Engineer: The target is a NIPSNAP family protein from an Acidimicrobiaceae bacterium: MMTTQLRRYDIADKAGLDRLVAWFPKLIPVREKYGFSVDWAFADYEHLQFIWSVSHDGDFDAAMVEYDPSPERAEAFAGFDNPITGMKVGFVDRVV

The starting binder is a nanobody: QVQLVESGGGLVQAGGSLRLSCAASGSFKRLLSVGWYRQAPGKQRELVAAIFSGVIIYYADSVKGRFTISRDNAKNTVYLQMNSLKPGDTAVYYCNLRALVGRTGESYWGQGTQVTVSS

Computed backbone of the complex, before any changes:
């Protein structure tokens, strides 16, 4: 059964959102290595938000236990100039 | 079910230092973020510093290079080291913790600790 998590980030300014958009593809293969699928990702420049969905076809929480401390995740965030000022995360149900 | 207790506030001269502590108790499924907010009289509450997802660190421009957020997982405590304090740093400082409880994130706040920086 596919488990889907929605992640919503508030972003400091337009330049910060540009940096996040440029950086984000670096994270995709790291998520995939740990069994996640990055379903979609959108940058909302009007509201300065970055919103994306990540799914797992198994035990999502168990995969997070392996992903969170991984060296690949740490490397992806190394030197990341973070523009994120807020983060809301939760599980969601797919409608379509 | 999560309680936060701040400590370490007080009166300090400009240029001085303070270390705020936020001890968390209770249980939750997964920690999402921890942070410090502040609110001066007549102003909106602002995010000062945060750790998102354990590795994503944010500082407001006004405190970069002077404040350091850290976390001691063994003590379940979040710290804010405040150096080179200025009168403009005077505010009530609030600890915030966000955690996944069941399917959604929940937000928990402490009661606040006063920081007063005199010139």
């Amino acid at each position: 059964m596919m488990t889907t998590q929605l992640r919503r980030y508030d972003i400091a300014d337009k330049a910060g959102l540009d940096r996040l958009v440029a950086w984000f593809p670096k994270l995709i293969p790291v998520r995939e290595k740990y069994g996640f699928s990055v379903d979609w990702a959108f940058a909302d420049y009007e509201h300065l938000q970055f919103i994306w969905s990540v799914s797992h076809d198994g035990d999502f929480d168990a995969a997070m236990v392996e992903y969170d401390p991984s060296p690949e995740r740490a490397e992806a965030f190394a030197g990341f100039d973070n523009p994120i000022t807020g983060m809301k995360v939760g599980f969601v149900d797919r409608v379509v | 079910q999560v309680q936060l207790v701040e400590s370490g506030g007080g009166l300090v001269q400009a240029g001085g230092s303070l270390r705020l502590s936020c001890a968390a108790s209770g249980s939750f499924k997964r920690l999402l973020s921890v942070g410090w907010y502040r609110q001066a009289p007549g102003k909106q509450r602002e995010l000062v510093a945060a750790i998102f997802s354990g590795v994503i660190i944010y500082y407001a421009d006004s405190v970069k290079g002077r404040f350091t957020i850290s976390r001691d997982n063994a003590k379940n405590t979040v710290y804010l080291q405040m150096n080179s304090l200025k009168p403009g740093d005077t505010a009530v400082y609030y600890c915030n913790l966000r955690a996944l409880v069941g399917r959604t994130g929940e937000s928990y706040w402490g009661q606040g600790t006063q920081v007063t920086v005199s010139s």

Where do they meet?

Analyst: The structures and binding changes here are a model's predictions, not observations. Numbering is sequential along each chain. The nanobody's CDR2 covers the target's R73 to M87, CDR3 runs along the strand around V89 and F91, and CDR1 reaches the helical D61, M64 and D68. Each step is compared with the template, the best design so far, and all mutations are in the nanobody.

Engineer: Take S53G. This CDR2 serine hydrogen-bonds to the target's R7 and, through backbone, to R73.

Analyst: It is predicted to destabilize the complex severely, and no reliable pose emerges. Glycine offers R7 no side chain and may also loosen the loop. S53 stays.

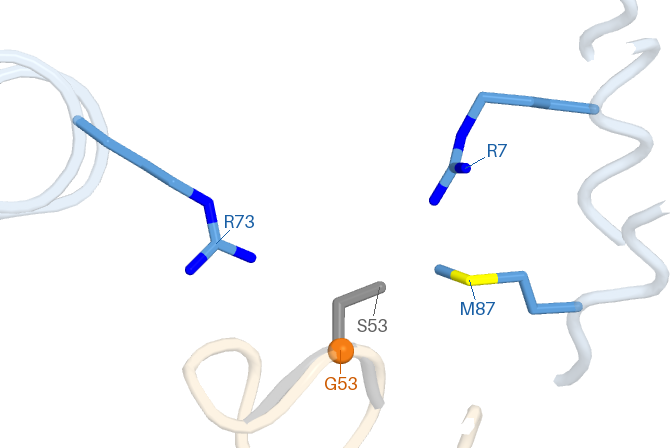
S53G laid onto the earlier pose near R7, R73 and M87, with the old side chain gray, the new orange and target residues blue. These views use one predicted model apiece and draw its polar contacts as dashes; the description keeps to bonds found in a majority of the models.

Engineer: What about R98N in CDR3, where the arginine sits near the target's K88?

Analyst: The modelled interface improves. Asparagine makes no lasting target contact, so the gain probably comes from relieving repulsion between positive charges. R98N enters the template.

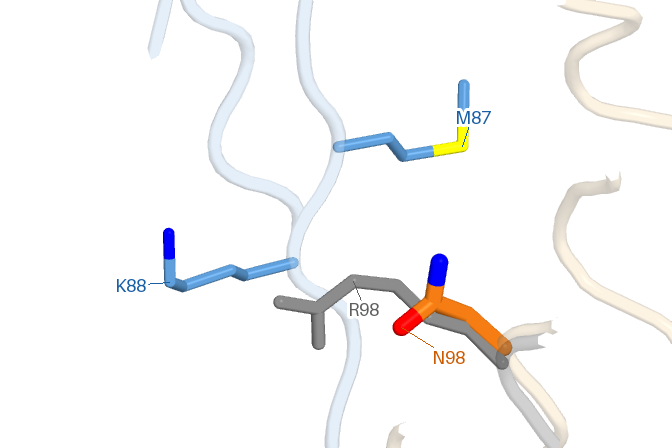
R98N beside the target's M87 and K88.

Engineer: And F52W/I56Y/G102I? In CDR2, F52 lies across target residues I84 to M87, and I56 against F77 and N82. G102 in CDR3 grazes F91.

Analyst: Computed binding falls steeply, with no dependable pose. Larger side chains may crowd the CDR2 surface, but no single mutation can be blamed. All are dropped.

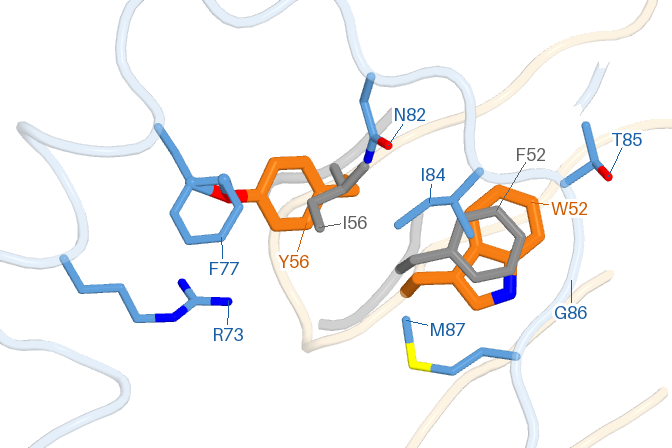
F52W and I56Y with the target's F77, N82 and I84 to M87.

Engineer: Suppose I56L comes alone, at that contact with the target's F77 and N82.

Analyst: The nanobody is predicted to bind much better. Leucine keeps those neighbors and also reaches F80. It branches farther from the backbone than isoleucine, which may suit this aromatic patch. The template now carries R98N/I56L.

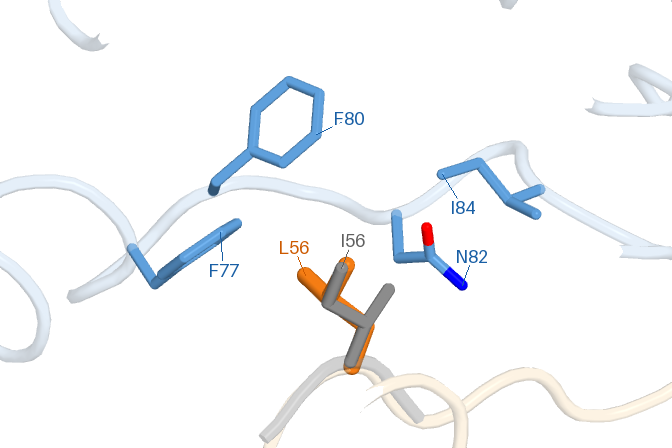
I56L among the target's F77, F80, N82 and I84.

Engineer: Next is L32G/F52W/G105E. L32 in CDR1 rests on the target's V89, F52 covers I84 to M87, and G105 in CDR3 pairs its backbone with V89.

Analyst: The modelled interface deteriorates sharply, and the binder's placement becomes uncertain. Lost hydrophobic contact, extra bulk or disturbed strand pairing could each contribute. The template stands.

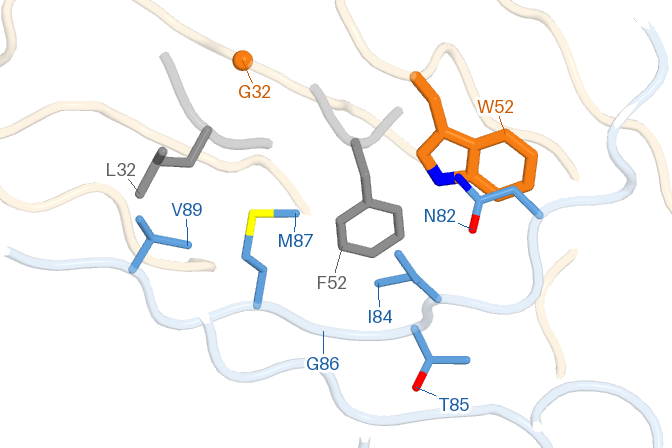
F52W and L32G near the target's I84 to M87 and V89.

Engineer: How does R30K/G102F/T104Y fare? R30 in CDR1 leans on the target's M64 and forms a salt bridge with D68. In CDR3, G102 skims F91, and T104 skims V89 and G90.

Analyst: Computed binding goes down, so the set is discarded. Lysine keeps the salt bridge but loses M64, while the new aromatic rings make only glancing contact. The lost packing may matter, though it isn't isolated.

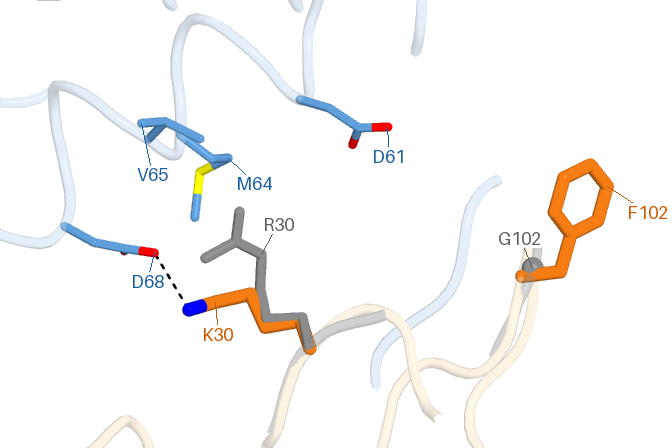
R30K and G102F, with the target's D61, M64, V65 and D68.

Engineer: Y58 in CDR2 sits against the target's T85. What does Y58F do?

Analyst: Predicted binding is essentially unchanged. Phenylalanine retains T85 and adds A12, suggesting that the hydroxyl contributes little. The template keeps tyrosine.

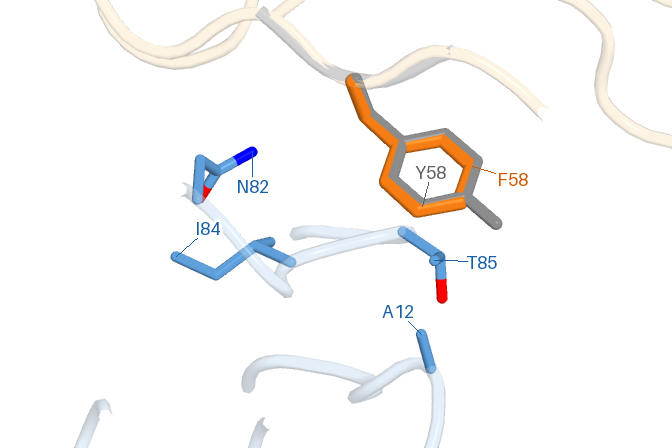
Y58F near the target's A12 and T85.

Engineer: Consider F52V, at the ring spanning the target's I84, T85, G86 and M87.

Analyst: This is predicted to destabilize the complex greatly. Valine reaches I84 and M87 but loses T85 and G86, although the binder's Y58 picks up A12. A flat ring probably covers the exposed backbone around glycine better than a short, branched side chain. F52 remains.

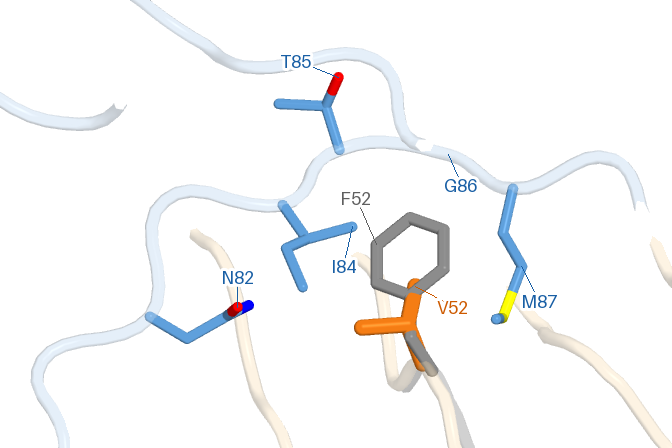
F52V against the target's N82 and I84 to M87.

Engineer: What of L56A/I57V/G105I? L56 contacts the target's F77, F80 and N82, its neighbor I57 now only brushes N82, and G105 pairs with V89.

Analyst: The design is predicted to bind far worse and has no trustworthy pose. Alanine could leave the aromatic patch uncovered, and isoleucine could obstruct the strand pairing, but their effects can't be separated. None is kept.

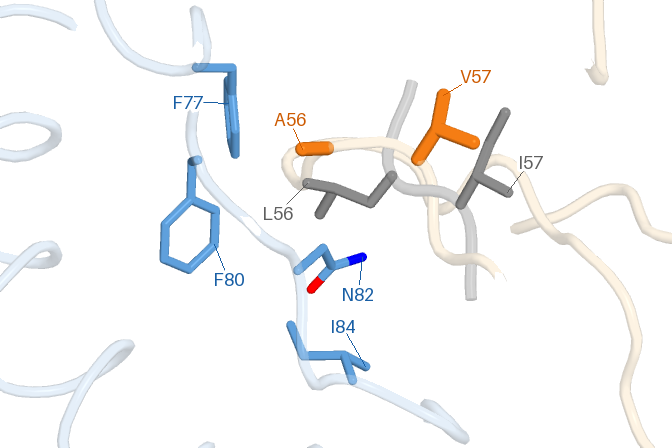
L56A and I57V by the target's F77, F80, N82 and I84.

Engineer: Now R103T in CDR3. The arginine lies on the target's F91, shares a backbone hydrogen bond with it, and makes a salt bridge with D93.

Analyst: Computed binding drops heavily. Threonine preserves both kinds of contact with F91, but the salt bridge disappears, which is the likely cause. R103 is retained.

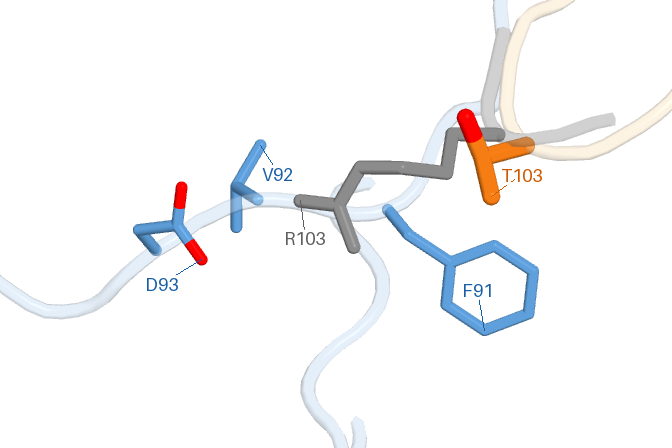
R103T alongside the target's F91, V92 and D93.

Engineer: And L56Y alone, where leucine meets the target's F77, F80 and N82?

Analyst: The modelled interface deteriorates badly. Tyrosine keeps those contacts and extends to I84 and M87, so touching more does not ensure a better fit. The ring may be too bulky or rigid for this spot. Leucine stays.

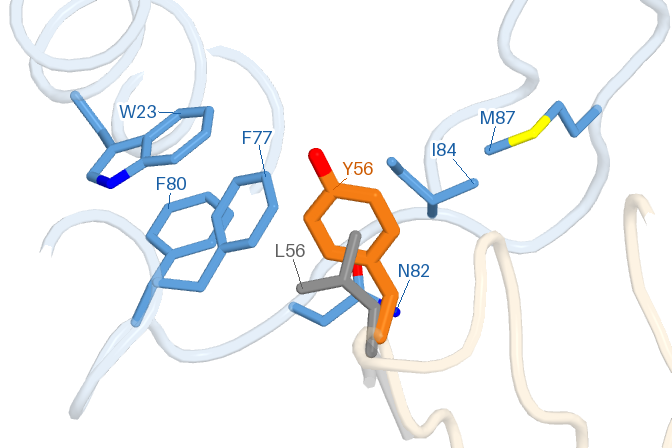
L56Y surrounded by the target's W23, F77, F80, N82, I84 and M87.

Engineer: What happens with R103M, again replacing the arginine that engages the target's F91 and D93?

Analyst: It is predicted to bind worse, though the loss is smaller than with threonine. Methionine also holds F91 and loses D93. Its longer chain may better mimic arginine's nonpolar stem, but both results point to the value of the charge. The template keeps arginine.

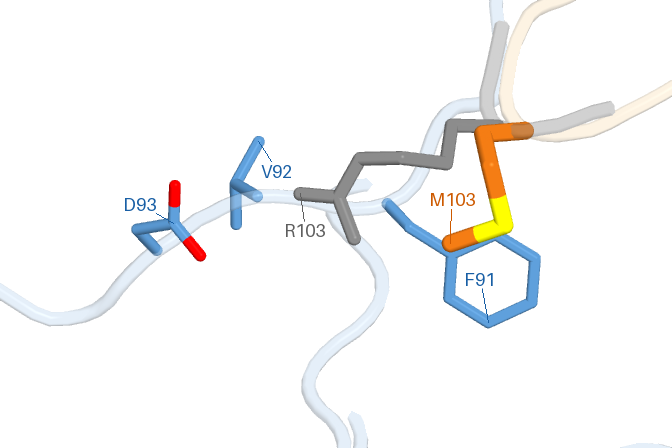
R103M next to the target's F91, V92 and D93.

Engineer: Take L100A/G102D/T104S, all in CDR3. In the template, L100 presses on the target's V89, G102 grazes F91, and T104 lightly meets V89 and G90.

Analyst: Together they are predicted to destabilize the complex strongly and are set aside. Alanine loses steady contact, while aspartate and serine remain marginal. Uncovering V89 is a plausible cause, but the added charge or altered loop shape could also matter.

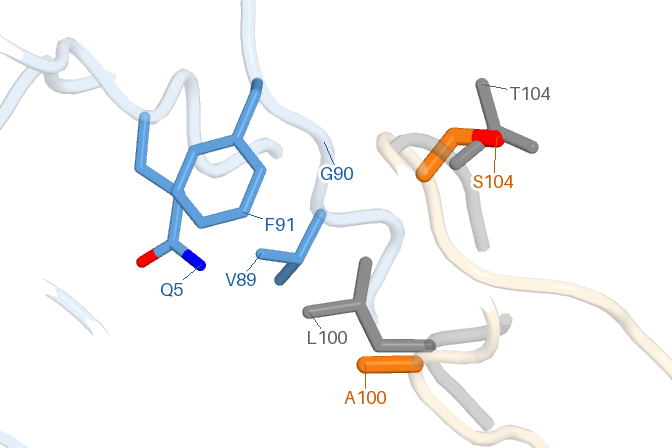
L100A and T104S near the target's Q5, V89, G90 and F91.

Engineer: How about L32D/L56V/L100F? L32 and L100 both rest on the target's V89, and L56 on F77, F80 and N82.

Analyst: Computed binding goes far down, leaving no convincing pose. A charge beside nonpolar V89 could be costly, as could resizing the other leucines. The individual effects are unresolved, and the template is unchanged.

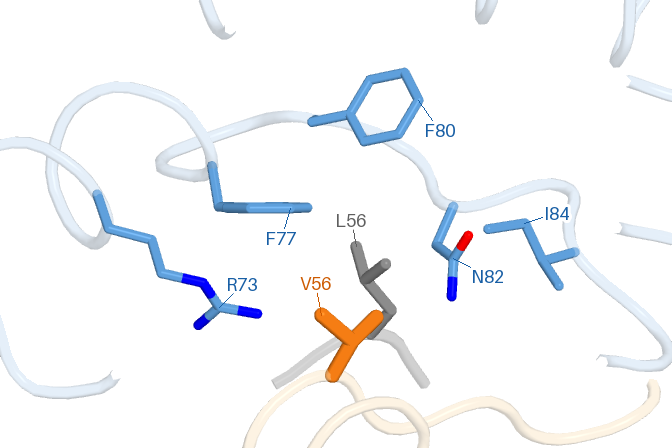
L56V with the target's R73, F77, F80, N82 and I84.

Engineer: F52H puts a different ring where phenylalanine covers the target's I84 to M87. What follows?

Analyst: The nanobody is predicted to bind much worse. Histidine gains a hydrogen bond to the backbone of I84 and still contacts I84, T85 and M87, but loses G86. The new bond apparently cannot replace a broader, nonpolar face. Phenylalanine stays.

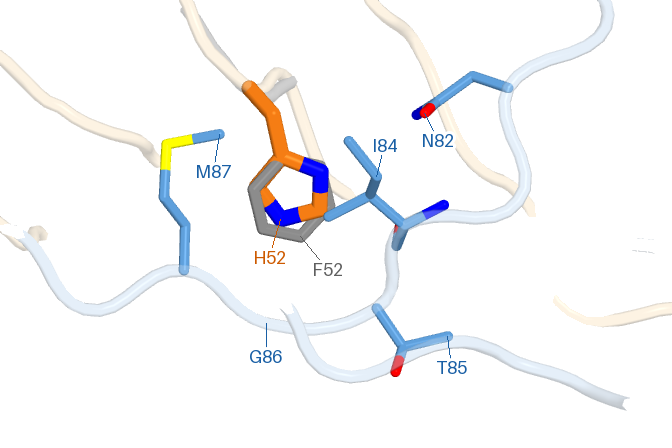
F52H over the target's N82 and I84 to M87.

Engineer: V101 in CDR3 has no persistent target contact. What does V101Q do?

Analyst: The modelled interface is about as good as before. Glutamine finds no partner either, consistent with a position outside the contact surface. It isn't adopted.

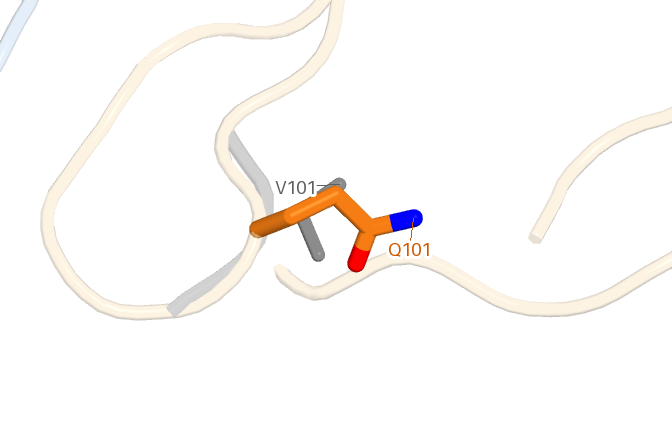
V101Q, with no target residue close enough to be drawn.

Engineer: Then K29S/L32Y/F52V. K29 in CDR1 lies against the target's D61 and forms a salt bridge with it, L32 touches V89, and F52 spans I84 to M87.

Analyst: Computed binding goes down, and the template holds. Serine loses D61, and valine contacts I84, G86 and M87 but misses T85. Tyrosine keeps V89, adds M87 and hydrogen-bonds to Q5. The binder's A50 now meets T85, while its S33 meets G86 and bonds to the backbone of M87. This repacking may explain why the loss is milder than with F52V alone.

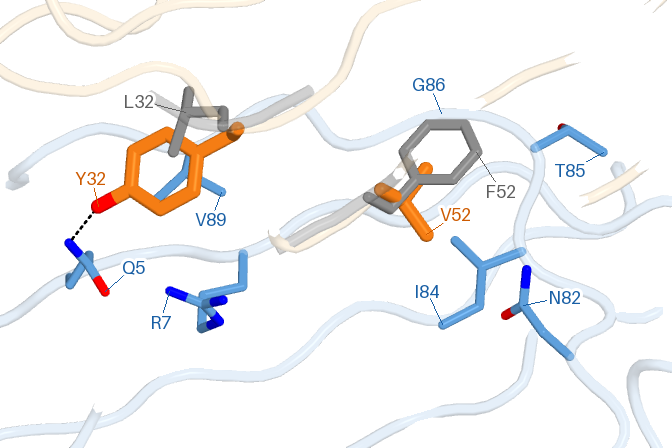
F52V and L32Y near the target's Q5, R7, I84 to G86 and V89.

Engineer: And K29R/S53D/V55Q? K29 pairs with the target's D61. In this template, S53 has just its backbone-mediated bond with R73, and V55 in CDR2 rests on F77.

Analyst: The combination is predicted to stabilize the complex and becomes the template. Arginine keeps D61 and reaches F91. Aspartate retains the R73 bond, forms a salt bridge with R7 and contacts M87. Glutamine stays on F77 and hydrogen-bonds to the backbone of A74. These additions probably outweigh a new like-charge approach between the binder's R30 and the target's R73, though no mutation can be credited individually.

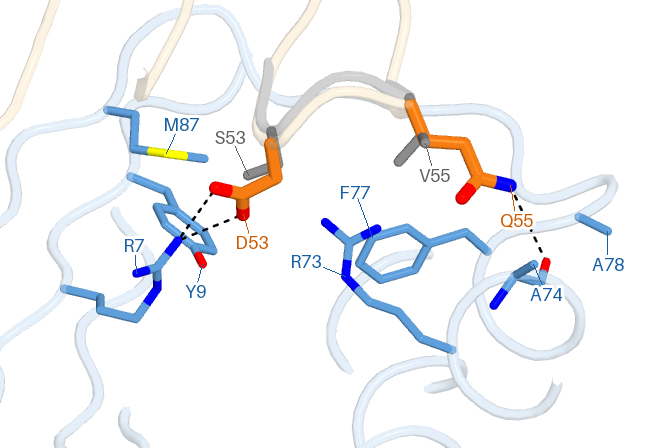
S53D and V55Q among the target's R7, R73, A74, F77 and M87.

Engineer: Which design comes out best overall?

Analyst: The one carrying K29R/S53D/V55Q/I56L/R98N. It is predicted to bind far better than the start, with a confidently modelled interface: QVQLVESGGGLVQAGGSLRLSCAASGSFRRLLSVGWYRQAPGKQRELVAAIFDGQLIYYADSVKGRFTISRDNAKNTVYLQMNSLKPGDTAVYYCNLNALVGRTGESYWGQGTQVTVSS

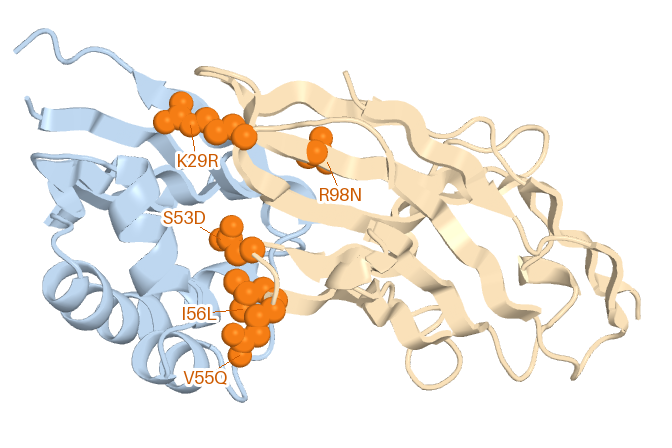
The final complex, with the target pale blue, the binder pale orange and side chains that differ from the start as orange spheres.

Engineer: So what does this target want from a binder?

Analyst: The predictions favor closely fitted nonpolar side chains in CDR2: phenylalanine at 52 over the target's I84 to M87, and leucine at 56 against F77 and N82. Around them, they favor complementary charge, most clearly arginine at 103 for the target's D93, and a neutral residue at 98 near K88.

With support only from combined mutations, they also favor aspartate at 53 for R7, glutamine at 55 for A74, and arginines at 29 and 30 for D61 and D68. The same caution applies to keeping leucines 32 and 100 and glycine 105 along the V89 to F91 strand. Position 58 tolerates phenylalanine, and 101 tolerates glutamine.

They argue against a smaller or more polar residue at 52, tyrosine at 56, glycine at 53, an uncharged residue at 103, and positive charge facing the target's K88.